Student: The target is a translation elongation factor-like protein from the Microgenomates group: MAKEGKKVGIVTHFYDKLGVGIIKLEGPLKKGDHLRFEGHSTNFDQVVSEMQFDHKDIDSGAKGKEVGIKLDDKVREGDKVYLV

The starting antibody Fv is: VH: QVQLVQSGAEVKKPGSSVKVSCKASGGSFSMAGYSWVRQAPGQGLEWMGWILPNNGETNYAQKFQGRVIITADESSNTAYMELNSLKSEDTAVYYCAKLLPDRDDRENDDYIGFPAIWGQGTMVTVSS VL: DIVLTQTPLSLPVSLGDQASISCRSSQSLLDSNGNTYLHWYLQKPGQSPKLLIYKVSNRDSGVPDRFSGSGSGTDFTLKISRVEAEDLGVYFCSQSDRESRSTFGAGTKLELK

Here is the predicted structure of the unmutated complex.
């Protein structure tokens, strides 16, 4: 934990060919938010540029939803997601 | 929600080429794959190939290998299908379709989806 | 390539009838992960195909529950419990393989007697 941040979710899946990560939200998330992904072999930051729920483009996601996010790097199931 | 809007009808001569566009709106273009499927008049559906816009990877049906070029432009949210060396049997409506991944199976990372949301179609007529 | 054979090719009905359409594949569609990627589409006159059923039995969003899909292996069925006018058109079964390549049945035209 190199930087203070609020946990916003956990990665539940990654579609490798599509470059899309699925995140179960534990707090609200919106386009433009800055995220940190952390796990055993995962440590990177990125901005939420594209987000989907039920295959529809959305601007924000609520706690409890599984959202798809276009990711710049690979993540693994169980990786933690922080709002920074 | 997601809409795929294709370019207009075209009339072509044998031996020429056609390039059909498919613009996506209402959903992330780079988060999905896209297929091209054609339908000759009074006939069934024939899959031509797919593209992954995020990296440009393509997969073509054997029948069209060497004649079809599928491309994508992330900046304009548009997929393209170019068919070369046109023949009269290429007269058809050409559809683009957004692929829907398998939401219920998370162990199949190589499966990018099946045609779920279709464009309105583009009639291409090849006549001498 | 996997061949899908639909029967019948034409299905005349009266409104309110039950309808049943068969799709038979040239080889088993059960993949090594236990998935079966067999789908059904409806193409109404002058329109593009529209997804009805995916993975044998799952209705797409907004599809009425009078549509149901079933089957396994090589034999699959689409049923309509009570045909309405908006159900008229051509029904296609389709399969997608592990590389997301598709093949389609020849279609079944559902039409009024």
């Amino acid at each position: 934990m190199a930087k203070e941040g609020k946990k916003v979710g956990i990665v539940t899946h990654f579609y490798d060919k599509l470059g899309v990560g699925i995140i179960k939200l534990e707090g609200p998330l919106k386009k433009g938010d800055h995220l940190r992904f952390e796990g055993h072999s995962t440590n990177f930051d990125q901005v939420v540029s594209e987000m989907q729920f039920d295959h529809k483009d959305i601007d924000s996601g609520a706690k409890g939803k599984e959202v798809g996010i276009k990711l710049d790097d690979k993540v693994r199931e169980g990786d933690k997601v922080y709002l920074v | 929600q997601v809409q795929l809007v294709q370019s207009g009808a075209e009339v072509k001569k044998p031996g020429s080429s056609v390039k059909v566009s498919c613009k996506a709106s209402g959903g992330s273009f780079s988060m999905a794959g896209y297929s091209w499927v054609r339908q000759a008049p009074g006939q069934g559906l024939e899959w031509m190939g797919w593209i992954l816009p995020n990296n440009g990877e393509t997969n073509y049906a054997q029948k069209f290998q060497g004649r079809v070029i599928i491309t994508a432009d992330e900046s304009s949210n548009t997929a393209y299908m170019e068919l070369n060396s046109l023949k009269s049997e290429d007269t058809a409506v050409y559809y683009c379709a957004k692929l829907l991944p398998d939401r219920d199976d998370r162990e199949n990372d190589d499966y990018i989806g099946f045609p779920a949301i279709w464009g309105q179609g583009t009639m291409v007529t090849v006549s001498s | 390539d996997i061949v899908l054979t639909q029967t019948p090719l034409s299905l005349p009905v009266s409104l309110g009838d039950q309808a049943s359409i068969s799709c038979r594949s040239s080889q088993s569609l059960l993949d090594s992960n236990g998935n079966t990627y067999l789908h059904w589409y409806l193409q109404k006159p002058g329109q593009s195909p529209k997804l009805l059923i995916y993975k044998v039995s799952n209705r797409d969003s907004g599809v009425p529950d009078r549509f149901s899909g079933s089957g396994s292996g090589t034999d699959f069925t689409l049923k309509i419990s009570r045909v309405e006018a908006e159900d008229l058109g051509v029904y296609f079964c389709s399969q997608s393989d592990r590389e997301s390549r598709s093949t389609f049945g020849a279609g079944t035209k559902l039409e009024l007697k």

Where do they meet?

Tutor: All structures and binding outcomes here are computed predictions, not measurements. Numbering runs sequentially along each chain. The target site spans strand residues such as Y15, V20, I22, E50, Q52 and K70, helical K17 and L18, and the D54 to D57 loop. VH CDR-H1 lies near target E50 and Q52, CDR-H2 meets K17, and CDR-H3 reaches across Y15, L18 and H55.

Student: Which direction does predicted affinity move with VH G26A?

Tutor: It stays about level. Glycine and alanine alike only graze target D57 from this CDR-H1 position. VH S28 gains a hydrogen bond to D57, without evident benefit. The starting Fv remains the working design.

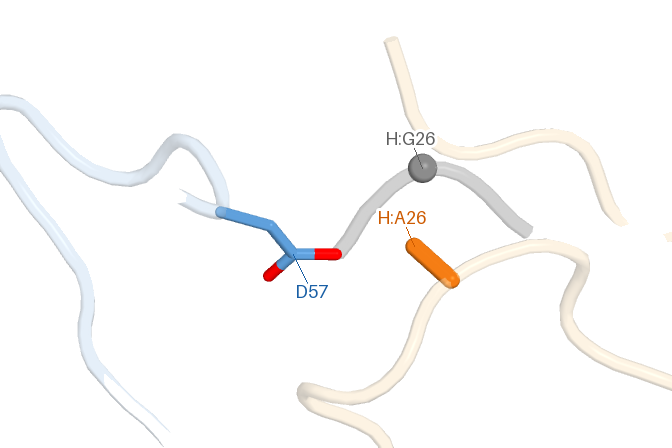
VH G26A near target D57, with the old side chain gray, the new one orange and target residues blue. Each close-up shows one of several predicted models, with close polar atoms joined by dashes; some don't hold up in repeat predictions, and the text doesn't count them.

Student: Do VH F29R and R103L together weaken or strengthen the modelled grip?

Tutor: They strengthen it, and both enter the working design. In CDR-H1, F29 has no lasting contact, whereas arginine reaches acidic target E50. In CDR-H3, R103 gives up a salt bridge to target D54 and contact with H55. The leucine settles against target Y15, V20, I22 and Q52, a largely nonpolar patch, with a backbone hydrogen bond to Y15. Both matches make chemical sense, but the pose also shifts, and neither edit can take sole credit.

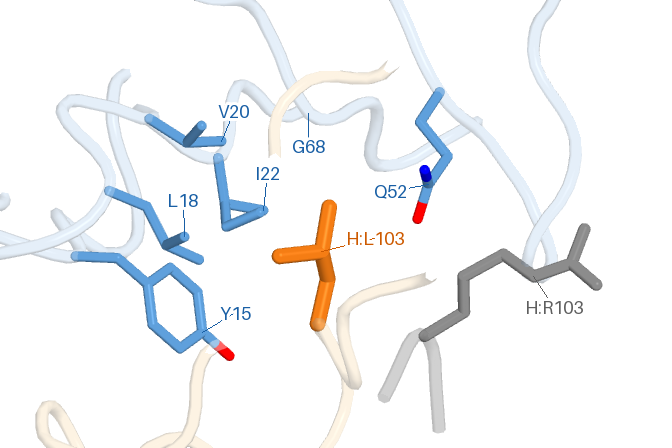
VH R103L, with the old binder laid onto the new pose, beside target Y15, L18, V20, I22, Q52 and G68.

Student: What is the expected outcome of VH S30H with F114W?

Tutor: Probably improved binding, so both are carried forward. S30 only brushes target E50, while histidine rests against E50 and K70, hydrogen bonding to E50 and making backbone bonds with both. In CDR-H3, the larger tryptophan reaches target H55, which F114 does not steadily contact. Either edit could supply the gain.

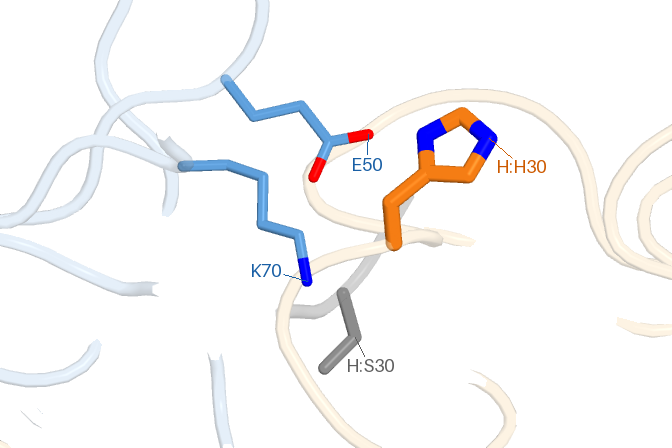
VH S30H, with the old binder laid onto the new pose, beside target E50 and K70.

Student: Characterise the predicted outcome of VH P101N.

Tutor: Severely impaired binding, so proline stays. Both residues lie against target L18, but VH S28 loses its packing with target Q52, and VH H30 with K70. Proline may hold CDR-H3 in a useful shape, since the contact with L18 alone does not explain the drop.

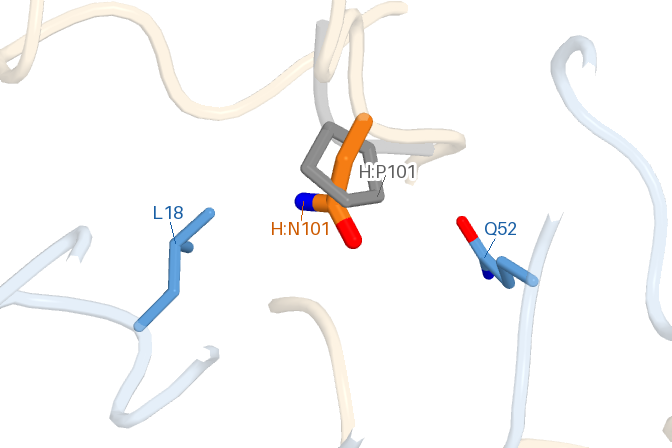
VH P101N beside target L18 and Q52.

Student: Determine whether computed binding rises after VH R29E with P101L.

Tutor: No, it falls sharply, and neither is kept. R29 now sits only at the fringe of target E50, but glutamate puts a like charge there. Leucine preserves the contact with target L18 while giving up proline's rigidity. Repulsion, a looser loop or both could be responsible.

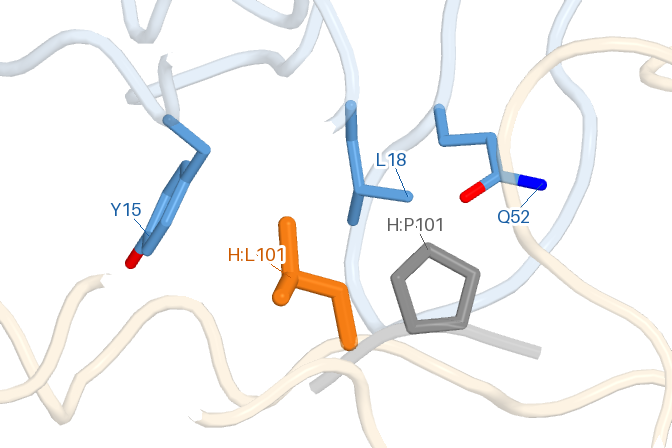
VH P101L beside target Y15, L18 and Q52.

Student: How would VH R106G change the modelled interaction?

Tutor: It likely would change little, and the working design keeps arginine. This CDR-H3 residue hydrogen bonds to target T12, lies against H13 and I22, and forms a salt bridge with E66. Glycine loses all of that, so the contacts do not explain the tie. Perhaps those polar bonds scarcely outcompete water.

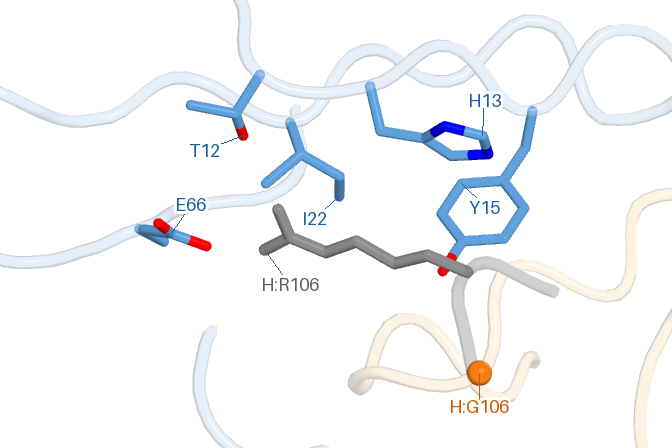
VH R106G beside target T12, H13, Y15, I22 and E66.

Student: Which way does predicted affinity go with VH R29L?

Tutor: Steeply downward, so R29 stays. Arginine's faint contact with target E50 disappears, and neighbouring VH S28 loses its hold on target Q52 and D57. I infer that a positive charge near E50 helps position CDR-H1 even without close contact.

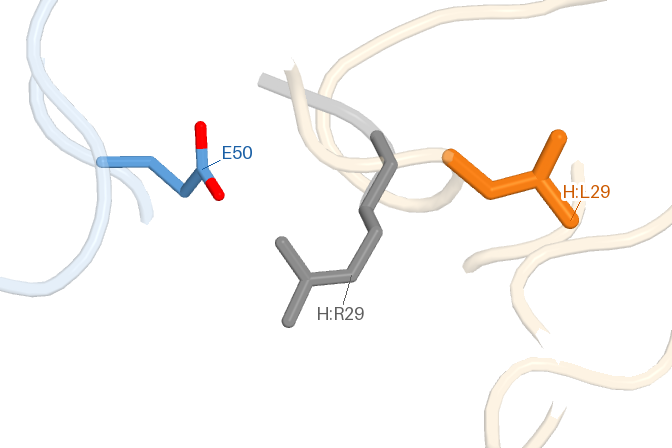
VH R29L near target E50.

Student: Does VH R29H with VL Y54G loosen or tighten the predicted grip?

Tutor: It loosens it greatly, and both are dropped. Histidine still skims target E50 but is mostly uncharged at neutral pH. Glycine removes the VL framework tyrosine's contact with target H55. VH S28 again loses contacts with target Q52 and D57. The two edits' shares cannot be separated.

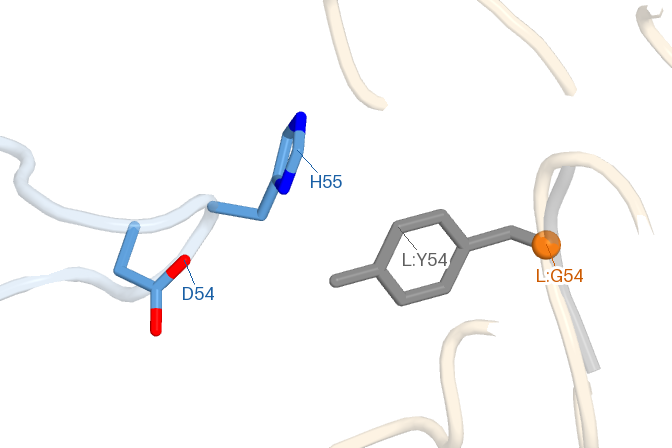
VL Y54G beside target D54 and H55.

Student: What outcome is expected for VH R29K?

Tutor: Probably unchanged binding, and the working design retains arginine. Lysine approaches target E50 just as lightly, and VH S28 keeps its contacts. Since lysine substitutes where leucine cannot, positive charge seems to be what this position needs.

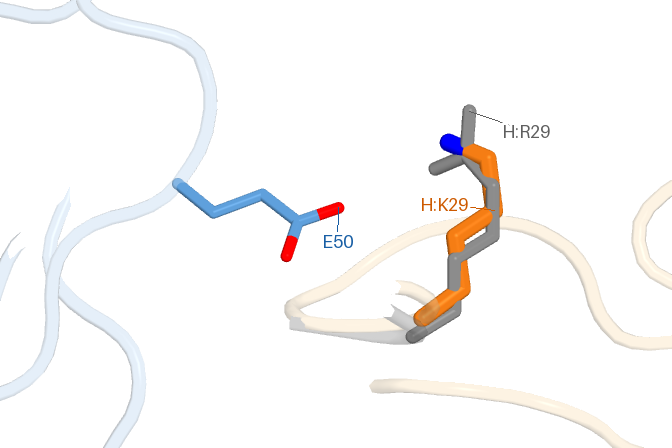
VH R29K near target E50.

Student: Characterise the computed result of VH Y111F with VL S61D.

Tutor: Essentially unchanged binding, so neither is adopted. Either aromatic ring in CDR-H3 only grazes target L18. In CDR-L2, aspartate makes closer contact with target K56 than serine does, but the opposite charges form no salt bridge.

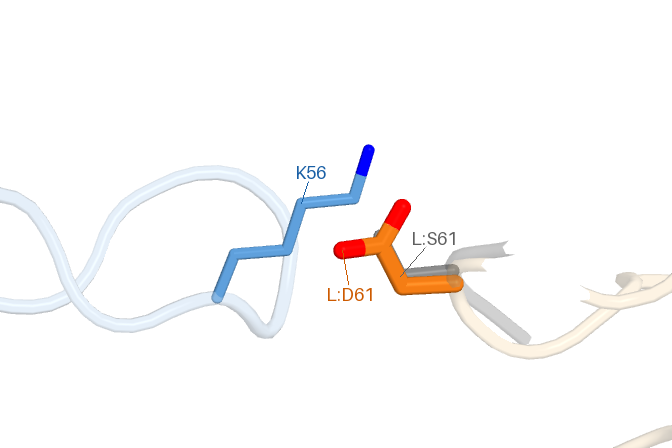
VL S61D beside target K56.

Student: Does predicted binding rise after VH L103H?

Tutor: No, it falls, and leucine stays. Histidine keeps the backbone bond to target Y15 and the contacts with Y15, V20 and I22, even adding Q52. The likely cost is placing a polar ring against a greasy patch that suits leucine better.

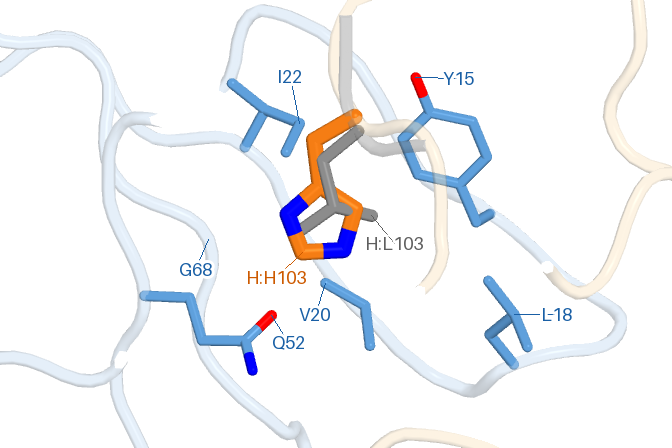
VH L103H beside target Y15, L18, V20, I22, Q52 and G68.

Student: How would VH L100Q alter the modelled interaction?

Tutor: It would strengthen it, and this mutant becomes the working design. Glutamine preserves leucine's contact with target H55, and its amide adds a hydrogen bond to target Q52, which leucine's side chain cannot make. VH L103 also gains a backbone bond with H55. These bonds plausibly outweigh VH M31 slipping away from target I69 and K70.

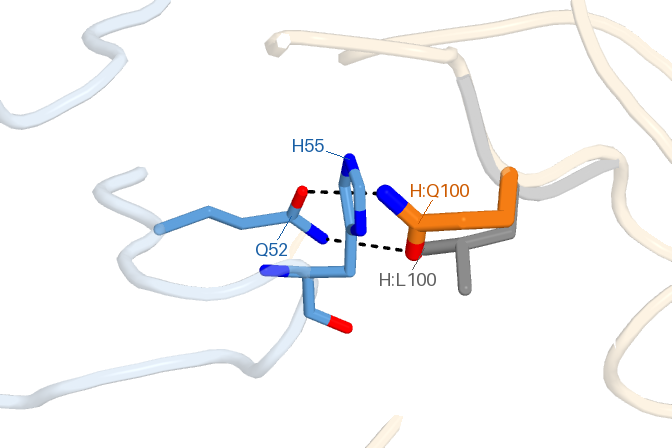
VH L100Q beside target Q52 and H55.

Student: Where does predicted affinity move with VH M31V and R106S?

Tutor: Far downward, so both are discarded. M31 in CDR-H1 lies against target V20, E50 and Q52, with a backbone bond to E50, whereas the shorter, branched valine merely brushes K70. VH S28 and H30 lose contacts too. Serine at VH 106 still meets target H13 but loses T12 and E66. Since glycine is tolerated there in the earlier mutant, I suspect M31V, though it is not tested alone.

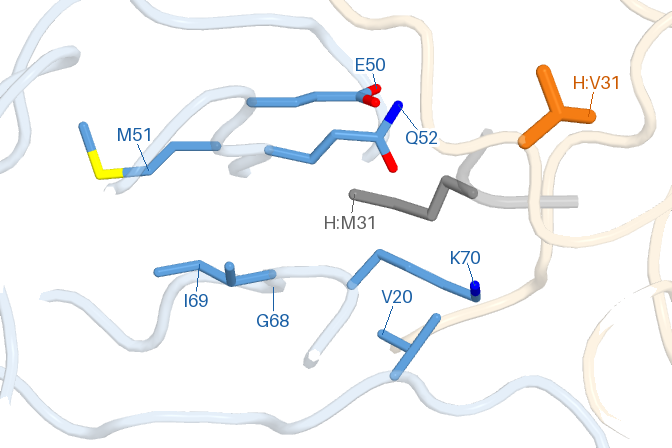
VH M31V beside target V20, E50, M51, Q52, G68, I69 and K70.

Student: Do VH H30S and VL S61T weaken or strengthen the computed grip?

Tutor: Neither, to any clear degree, and the working design stands. Serine loses histidine's packing but keeps the hydrogen bonding to target E50 and K70, while the VL threonine makes only slight contact with target K56. The ring at VH 30 therefore seems dispensable here. That hints that F114W matters in the earlier pair, without establishing it.

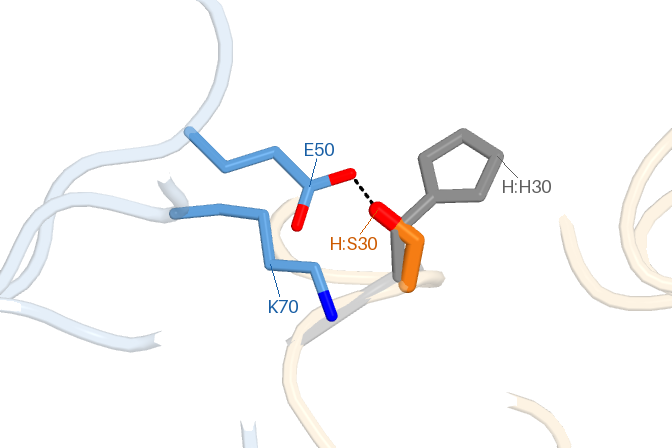
VH H30S beside target E50 and K70.

Student: What is the expected outcome of VH Q100D with D104E?

Tutor: Probably much diminished binding, so neither is kept. Aspartate at VH 100 hydrogen bonds to target H55 but loses the bond to Q52. At VH 104, aspartate rests against H55, whereas the longer glutamate brings its charge close to target D54. VH L103 also loses its backbone bond with H55. Lost bonds and repulsion may both contribute.

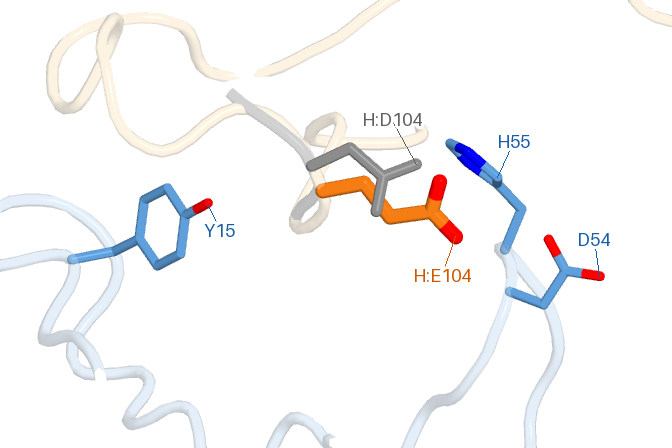
VH D104E beside target Y15, D54 and H55.

Student: Which design comes out best overall?

Tutor: The one carrying VH F29R, S30H, L100Q, R103L and F114W, with VL unchanged. It is predicted to bind far better than the start, with a confidently modelled interface: VH: QVQLVQSGAEVKKPGSSVKVSCKASGGSRHMAGYSWVRQAPGQGLEWMGWILPNNGETNYAQKFQGRVIITADESSNTAYMELNSLKSEDTAVYYCAKLQPDLDDRENDDYIGWPAIWGQGTMVTVSS VL: DIVLTQTPLSLPVSLGDQASISCRSSQSLLDSNGNTYLHWYLQKPGQSPKLLIYKVSNRDSGVPDRFSGSGSGTDFTLKISRVEAEDLGVYFCSQSDRESRSTFGAGTKLELK

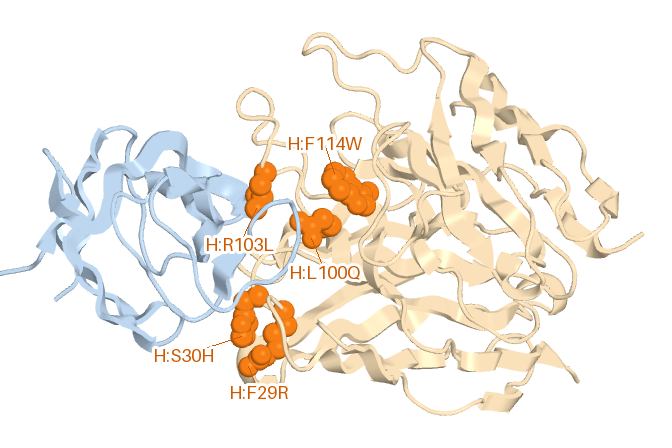
The final complex, with the target pale blue, the binder pale orange and side chains that differ from the start as orange spheres.

Student: What does this target want from a binder?

Tutor: In CDR-H1, the predictions favor arginine or lysine at VH 29 near target E50, and probably methionine at VH 31 against V20 and Q52. VH 30 can hydrogen bond through histidine or serine. In CDR-H3, they favor glutamine at VH 100 for target Q52, proline at 101 beside L18, and nonpolar leucine at 103 by Y15. VH W114 and VL Y54 meet target H55, and VH E57 and D110 pair with K17, though their individual worth is untested. VH 26, 106 and 111 and VL 61 appear tolerant of modest edits, or even glycine at 106.

The predictions argue against losing the charge at VH 29, replacing P101 or putting histidine at VH 103. More tentatively, they disfavor shortening VH M31 and bringing acidic side chains close to target E50 or D54.